# Designing a minibinder for a Nudix hydrolase domain-containing protein

The target is a Nudix hydrolase domain-containing protein from candidate division MSBL1.

Target sequence: MVGASAIVQKNTTHTLLVKRLNDPEKGKWALPGGKVDYGETVKQAAIREVKEETNIDIRLVKLLGHYDIIDDGYHYVTICYRGIPKNADIIAGSDVEKAKWISSDNLKQISLTSTTRKALTDNHII

Starting binder: DKEEILINILAKFFFSVSDEYKAAGKTVGGAKLDAEVKKALETGKYAGALTPEEAKVFEEVKTDKNLANLLDEMMSQ

Predicted starting complex, target first:
């Protein structure tokens, strides 16, 4: 299973995150993202999922890497990009519990999914 | 890091165009938003919203070919 996600920041101090509505890791904060649909590219999936989950339009500026999510009954890889936000007004999508701009100071104190924690650490955000 | 500063400059220009349209009761997106941002970058229309550090990098784009190319690449994707 292949997915796409994005690190999107404003003011270098705030990162766009969504609170998961469903298992696995329900209630933890994650980078916006999701499964690649049939017929779309990974880049198109990243842009679409960020828009669907947060109402934020983005421009992708570089590939950051990939992260494997391998758990009991679950095997997923997400391709992670750096994105520029084109607007700041969040509207949480129906498939997430919450969506927020979260300050770097608060990132260490909230419950992040394991892959989101790793992605943010690898990119020196936390 | 001048790349991160350029990303923030672009975000501020995108926000400024979007906010101006919203204040006028309009929407903007896609290719039209990109074109409006490119025009604003050329004229410096929203440069007043930049921090001193951002303003310095924004001016350097005019003379530093590597920074100009990086900005162009960011806007071409």
């Amino acid at each position: 299973m292949v997915g796409a996600s994005a690190i999107v920041q404003k003011n270098t101090t705030h990162t766009l995150l969504v609170k998961r509505l469903n298992d696995p890791e329900k209630g933890k904060w994650a980078l916006p993202g999701g499964k690649v649909d049939y017929g779309e590219t990974v880049k198109q999936a990243a842009i679409r999922e960020v828009k669907e989950e947060t109402n934020i339009d983005i421009r992708l500026v570089k590939l950051l890497g990939h992260y494997d999510i391998i758990d009991d009954g679950y095997h997923y890889v997400t391709i992670c990009y750096r994105g520029i936000p084109k607007n700041a007004d969040i509207i949480a999508g129906s498939d997430v519990e919450k969506a927020k701009w979260i300050s770097s100071d608060n990132l260490k104190q909230i419950s992040l999914t394991s892959t989101t924690r790793k992605a943010l650490t690898d990119n020196h955000i936390i | 890091d001048k790349e991160e500063i350029l990303i923030n400059i672009l975000a501020k220009f995108f926000f400024s165009v979007s906010d101006e349209y919203k204040a006028a009761g309009k929407t903007v997106g896609g290719a039209k938003l990109d074109a409006e941002v490119k025009k604003a970058l050329e004229t410096g229309k929203y440069a007043g919203a930049l921090t001193p550090e951002e303003a310095k990098v924004f001016e350097e784009v005019k003379t530093d070919k590597n920074l100009a190319n990086l900005l162009d690449e960011m806007m071409s994707q």

All structures and outcomes here are computed rather than measured, and real binding may differ.

## E3H/N8R

True or false: compared with the starting binder, our first parent, E3H/N8R is predicted to favor binding.

Result: False; it is predicted to disfavor binding. In the binder's first helix, His3 merely rests against target Lys62, where Glu3 forms a salt bridge. Arg8 keeps Asn8's contact with target Thr12. The lost charge pair is a plausible cause, though the substitutions are not tested separately.

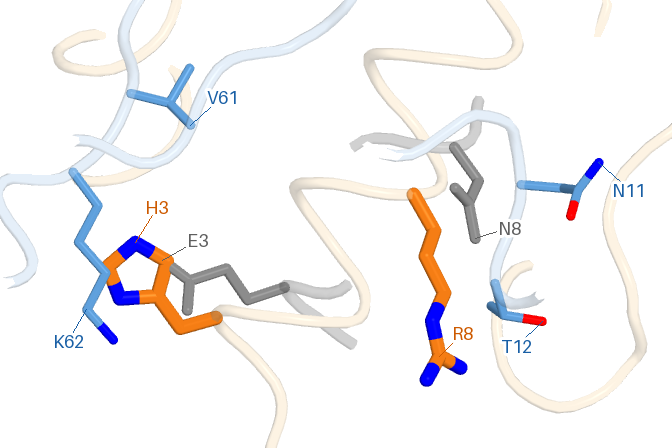
E3H/N8R near target Thr12 and Lys62, with old side chains gray, new ones orange and target residues blue. The close-ups each come from a single predicted structure, whose polar contacts are dashed; some don't hold up in repeat predictions, and the text doesn't count them.

## I7V/S76T

Should I7V/S76T go into affinity maturation?

Result: No; it is predicted to undermine binding severely. Binder Ile7 lies against target Val61 and Arg82, whereas the shorter valine only grazes target Ile84. Thr76, like serine, hardly meets target Arg59, and binder Gln77 loses its backbone hydrogen bond there. Lost packing at position 7 is the likelier culprit.

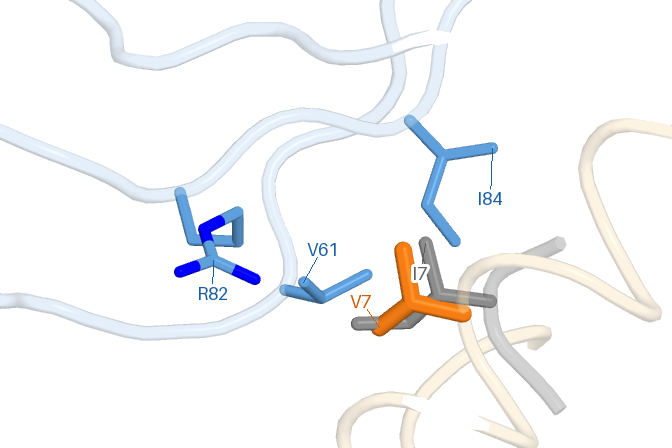
I7V beside target Val61, Arg82 and Ile84.

## E3K

Is the E3K variant expected to bind more tightly than the parent?

Result: No; predicted binding is much weaker. The salt bridge to target Lys62 gives way to glancing contacts with that residue and target Val61. Reversing the charge probably turns attraction into repulsion.

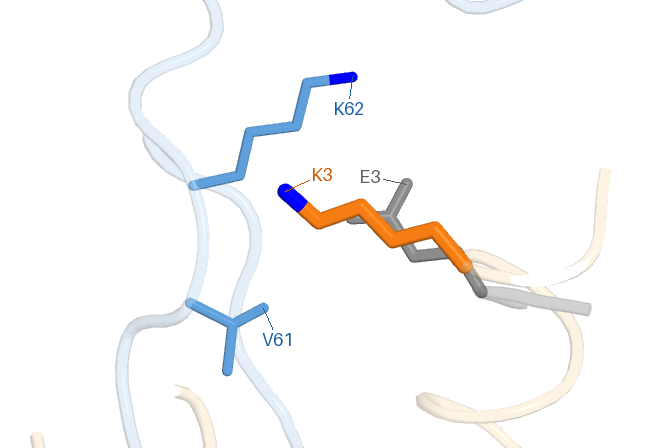
E3K beside target Val61 and Lys62.

## K22R

Is K22R predicted to impair binding?

Result: Yes, modelled binding is impaired. Arginine keeps the first helix's salt bridge to target Asp89, while distant binder Gln77 loses its backbone hydrogen bond to target Arg59. The local contacts do not explain the decline.

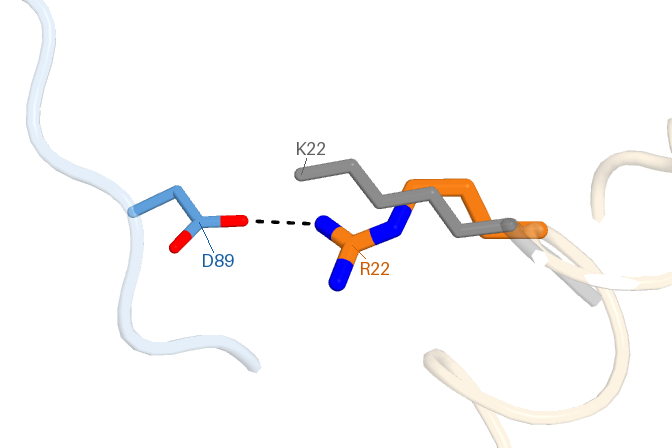
K22R beside target Asp89.

## I7M

True or false: I7M is predicted to favor binding.

Result: True, and this candidate becomes the parent. Met7 keeps the contact with target Arg82 and trades target Val61 for Ile84. Its longer, flexible side chain may fit these strand residues better, even though binder Phe15 leaves target Lys10 and binder Ser18 loses a hydrogen bond.

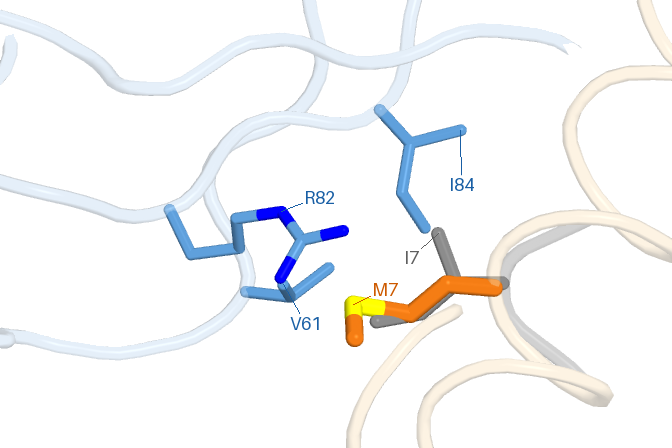
I7M among target Val61, Arg82 and Ile84.

## F14Y/F15L

Should F14Y/F15L go into affinity maturation?

Result: Yes; it is predicted to boost binding, and both substitutions join the parent. Tyr14 still lies against target Lys86 and adds a hydrogen bond to target Arg59, something phenylalanine's ring cannot offer. Leu15 retains target Asn87 and Ala88, exchanging Pro85 and Lys86 for Lys10. Binder Ser18 also regains its hydrogen bond, so credit cannot be assigned to either substitution alone.

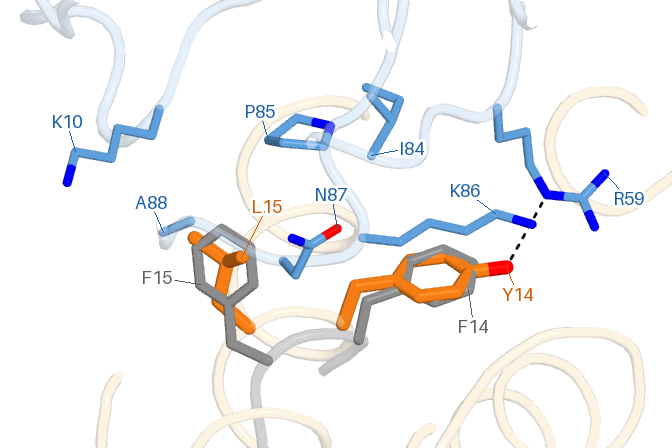
F14Y/F15L with target Lys10, Arg59 and Ile84 through Ala88.

## A11I/D34N

Is the A11I/D34N variant expected to bind more tightly than the parent?

Result: No; predicted binding is far weaker. In the binder's second helix, neutral Asn34 forfeits aspartate's salt bridges to target Arg59 and Lys86. Ile11 extends alanine's contact with target Pro85 to Lys10 and Ile84, but binder Asn8 loses its contacts. Lost charge, crowding or both could be responsible.

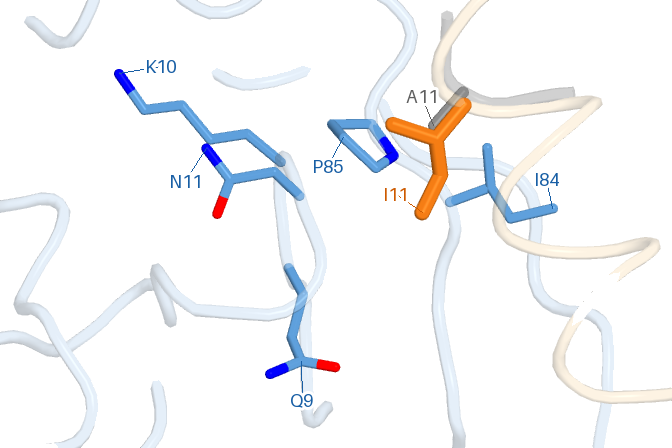
A11I near target Lys10, Ile84 and Pro85.

## E3L

Is E3L predicted to impair binding?

Result: Yes, computed binding suffers. Leucine touches target Lys62 but cannot form a salt bridge, and binder Met7 loses contact with that lysine. Nonpolar packing seems a poor replacement for the charge pair.

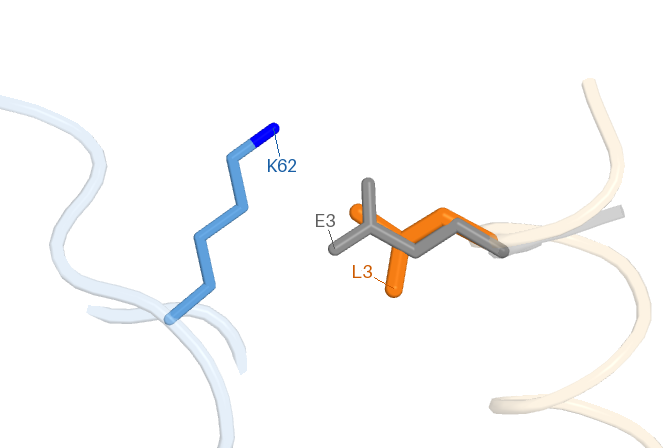
E3L beside target Lys62.

## L15K

True or false: L15K is predicted to favor binding.

Result: False; it is predicted to disfavor binding strongly. The parent's Leu15 nestles against target Lys10, Asn87 and Ala88, but this candidate yields no reliable binding arrangement. A charged group may be unwelcome in a spot suited to nonpolar packing.

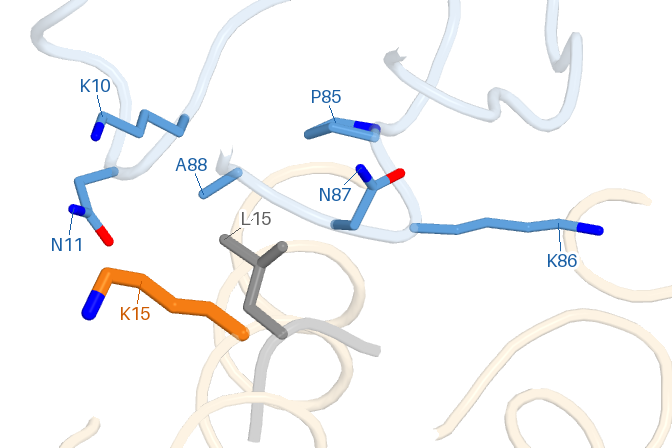
L15K near target Lys10, Asn87 and Ala88.

## E3D/L15M

Should E3D/L15M go into affinity maturation?

Result: No; it is predicted to undermine binding badly. Asp3 keeps the negative charge but makes no stable target contact, perhaps being too short to reach target Lys62. Met15 retains leucine's contacts and adds target Pro85. Suspicion falls on position 3, although neither substitution is isolated.

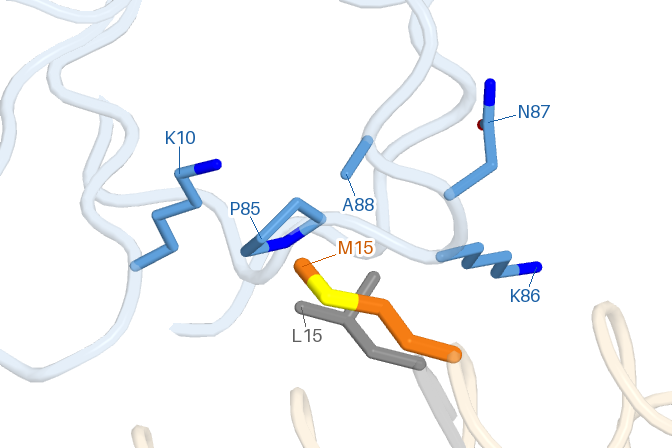
L15M with target Lys10 and Pro85 through Ala88.

## S18D

Is the S18D variant expected to bind more tightly than the parent?

Result: Yes, it is predicted to bind more tightly and becomes the parent. Binder Ser18 hydrogen-bonds to the backbone of target Lys86, whereas Asp18 sits against target Asn87. That exchange does not obviously explain the gain, though negative charge near a lysine-bearing loop might help.

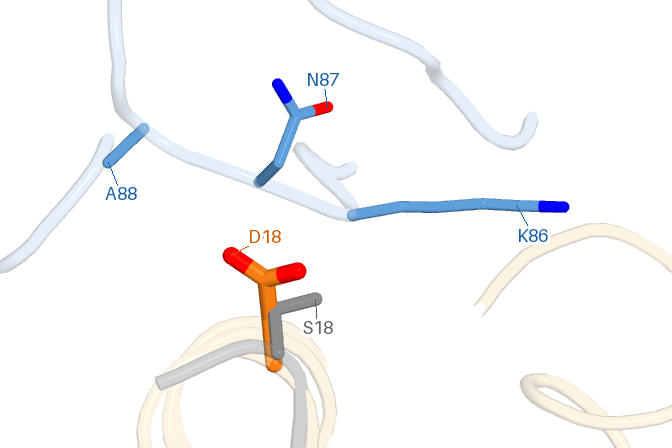
S18D beside target Lys86, Asn87 and Ala88.

## L15I

Is L15I predicted to impair binding?

Result: No; modelled binding is left about the same, and the parent keeps leucine. Ile15 holds target Asn87 and Ala88 but misses Pro85, which Leu15 touches in this parent. A nonpolar side chain of equal size appears to serve about as well.

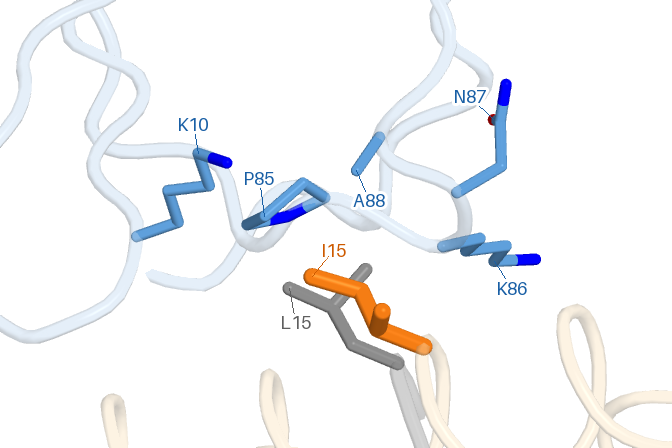
L15I near target Pro85, Asn87 and Ala88.

## L10F/E54Q

True or false: L10F/E54Q is predicted to favor binding.

Result: False; predicted binding weakens. Binder Phe10 keeps leucine's contact with target Ile84 and adds target Arg59, while position 54, in the fourth helix, has no stable target contact either way. Ring bulk or the lost negative charge could matter, but the contacts leave the cause open.

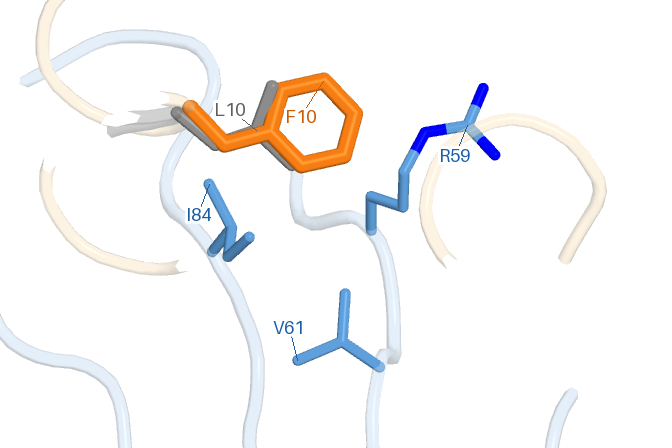
L10F near target Arg59, Val61 and Ile84.

## S76R/Q77P

Should S76R/Q77P go into affinity maturation?

Result: Optional; predicted binding is essentially unaffected, and the parent stays. At the binder's C-terminus, Arg76 makes a backbone hydrogen bond to target Arg59, which serine only brushes. Pro77, like glutamine, scarcely reaches that arginine. These terminal side chains seem to contribute little.

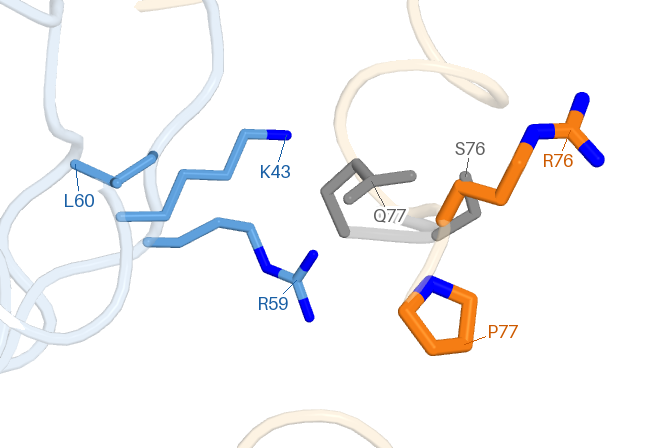
S76R/Q77P with target Lys43, Arg59 and Leu60.

## E3A/D34K

Is the E3A/D34K variant expected to bind more tightly than the parent?

Result: No; predicted binding is far weaker, and no dependable pose emerges. The parent's Glu3 pairs with target Lys62, and its Asp34 with target Arg59 and Lys86. Removing one acid and reversing the other's charge plausibly strips away both anchors.

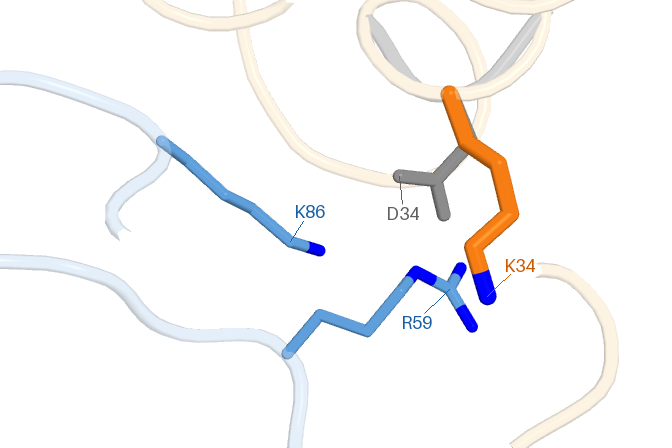
D34K laid onto the parent's pose, with target Arg59 and Lys86.

## L15H

Is L15H predicted to impair binding?

Result: Yes, modelled binding is severely impaired. His15 keeps target Asn87 and gains Lys86 but loses Pro85 and Ala88, and binder Asp18 leaves target Asn87. New contacts from binder Gln77 do not compensate. As with lysine, polarity may be the problem.

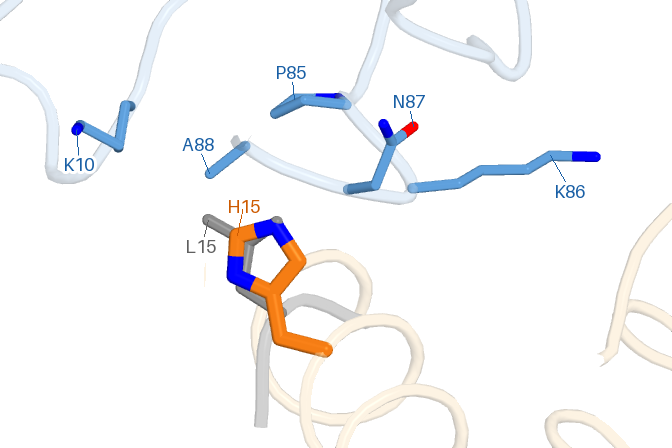
L15H with target Lys10 and Pro85 through Ala88.

## M74D

True or false: M74D is predicted to favor binding.

Result: False; it is predicted to disfavor binding. Met74, in the binder's fifth helix, covers target Val61 and makes a backbone hydrogen bond to target Arg59. Asp74 makes no lasting contact. Binder Leu70 and Leu71 move in, but binder Asp34 and Met75 lose their bonds to that arginine. Aspartate probably suits the hydrophobic valine poorly, shifting the helix.

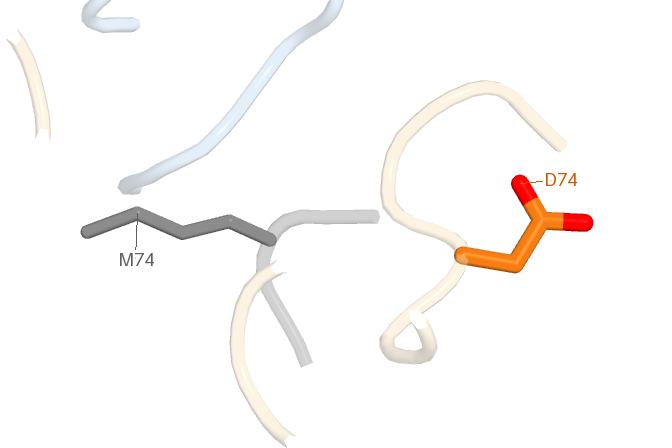
M74D, with the parent laid onto the new pose and no target residue close enough to draw.

## What the target wants

The best design carries I7M/F14Y/F15L/S18D. It is predicted to bind far better than the starting binder, and its interface is modelled with confidence.

Final binder: DKEEILMNILAKFYLSVDDEYKAAGKTVGGAKLDAEVKKALETGKYAGALTPEEAKVFEEVKTDKNLANLLDEMMSQ

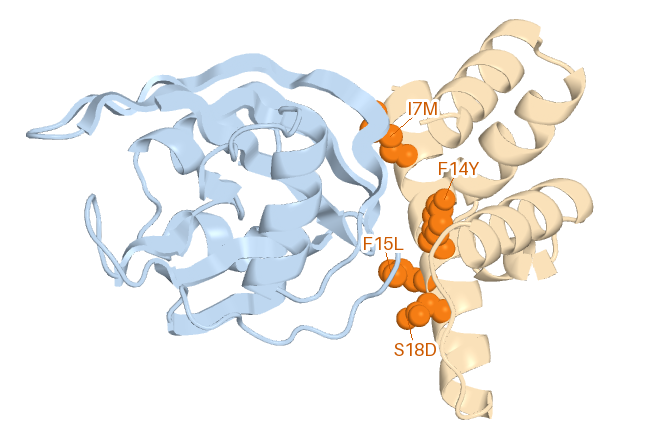
The final complex, with the target pale blue, the binder pale orange and substituted side chains as orange spheres.

The predictions favor acidic binder residues facing the target's positive charges: Glu3 against Lys62, and Asp34 against Arg59 and Lys86. Every candidate that replaces either one fares worse, though position 34 is never changed alone. Binder Glu4 also pairs with target Arg82, an untested contact, and binder Lys22 is preferred over arginine opposite target Asp89.

Between these charges, the predictions favor nonpolar packing. Binder Met7 spans target Val61, Lys62, Arg82 and Ile84, with Leu10 and Ala11 on target Ile84 and Pro85, and Met74 on target Val61. Binder position 15 suits leucine or isoleucine against the target's Asn87 and Ala88 loop. Alongside it, the favored design has Tyr14 hydrogen-bonding to target Arg59, and Asp18 against target Asn87.

The clearest things to avoid, by these predictions, are lysine or leucine at binder position 3, lysine or histidine at 15, and aspartate at 74. Shrinking position 7 or enlarging 10 or 11 also looks risky, on evidence from paired substitutions only.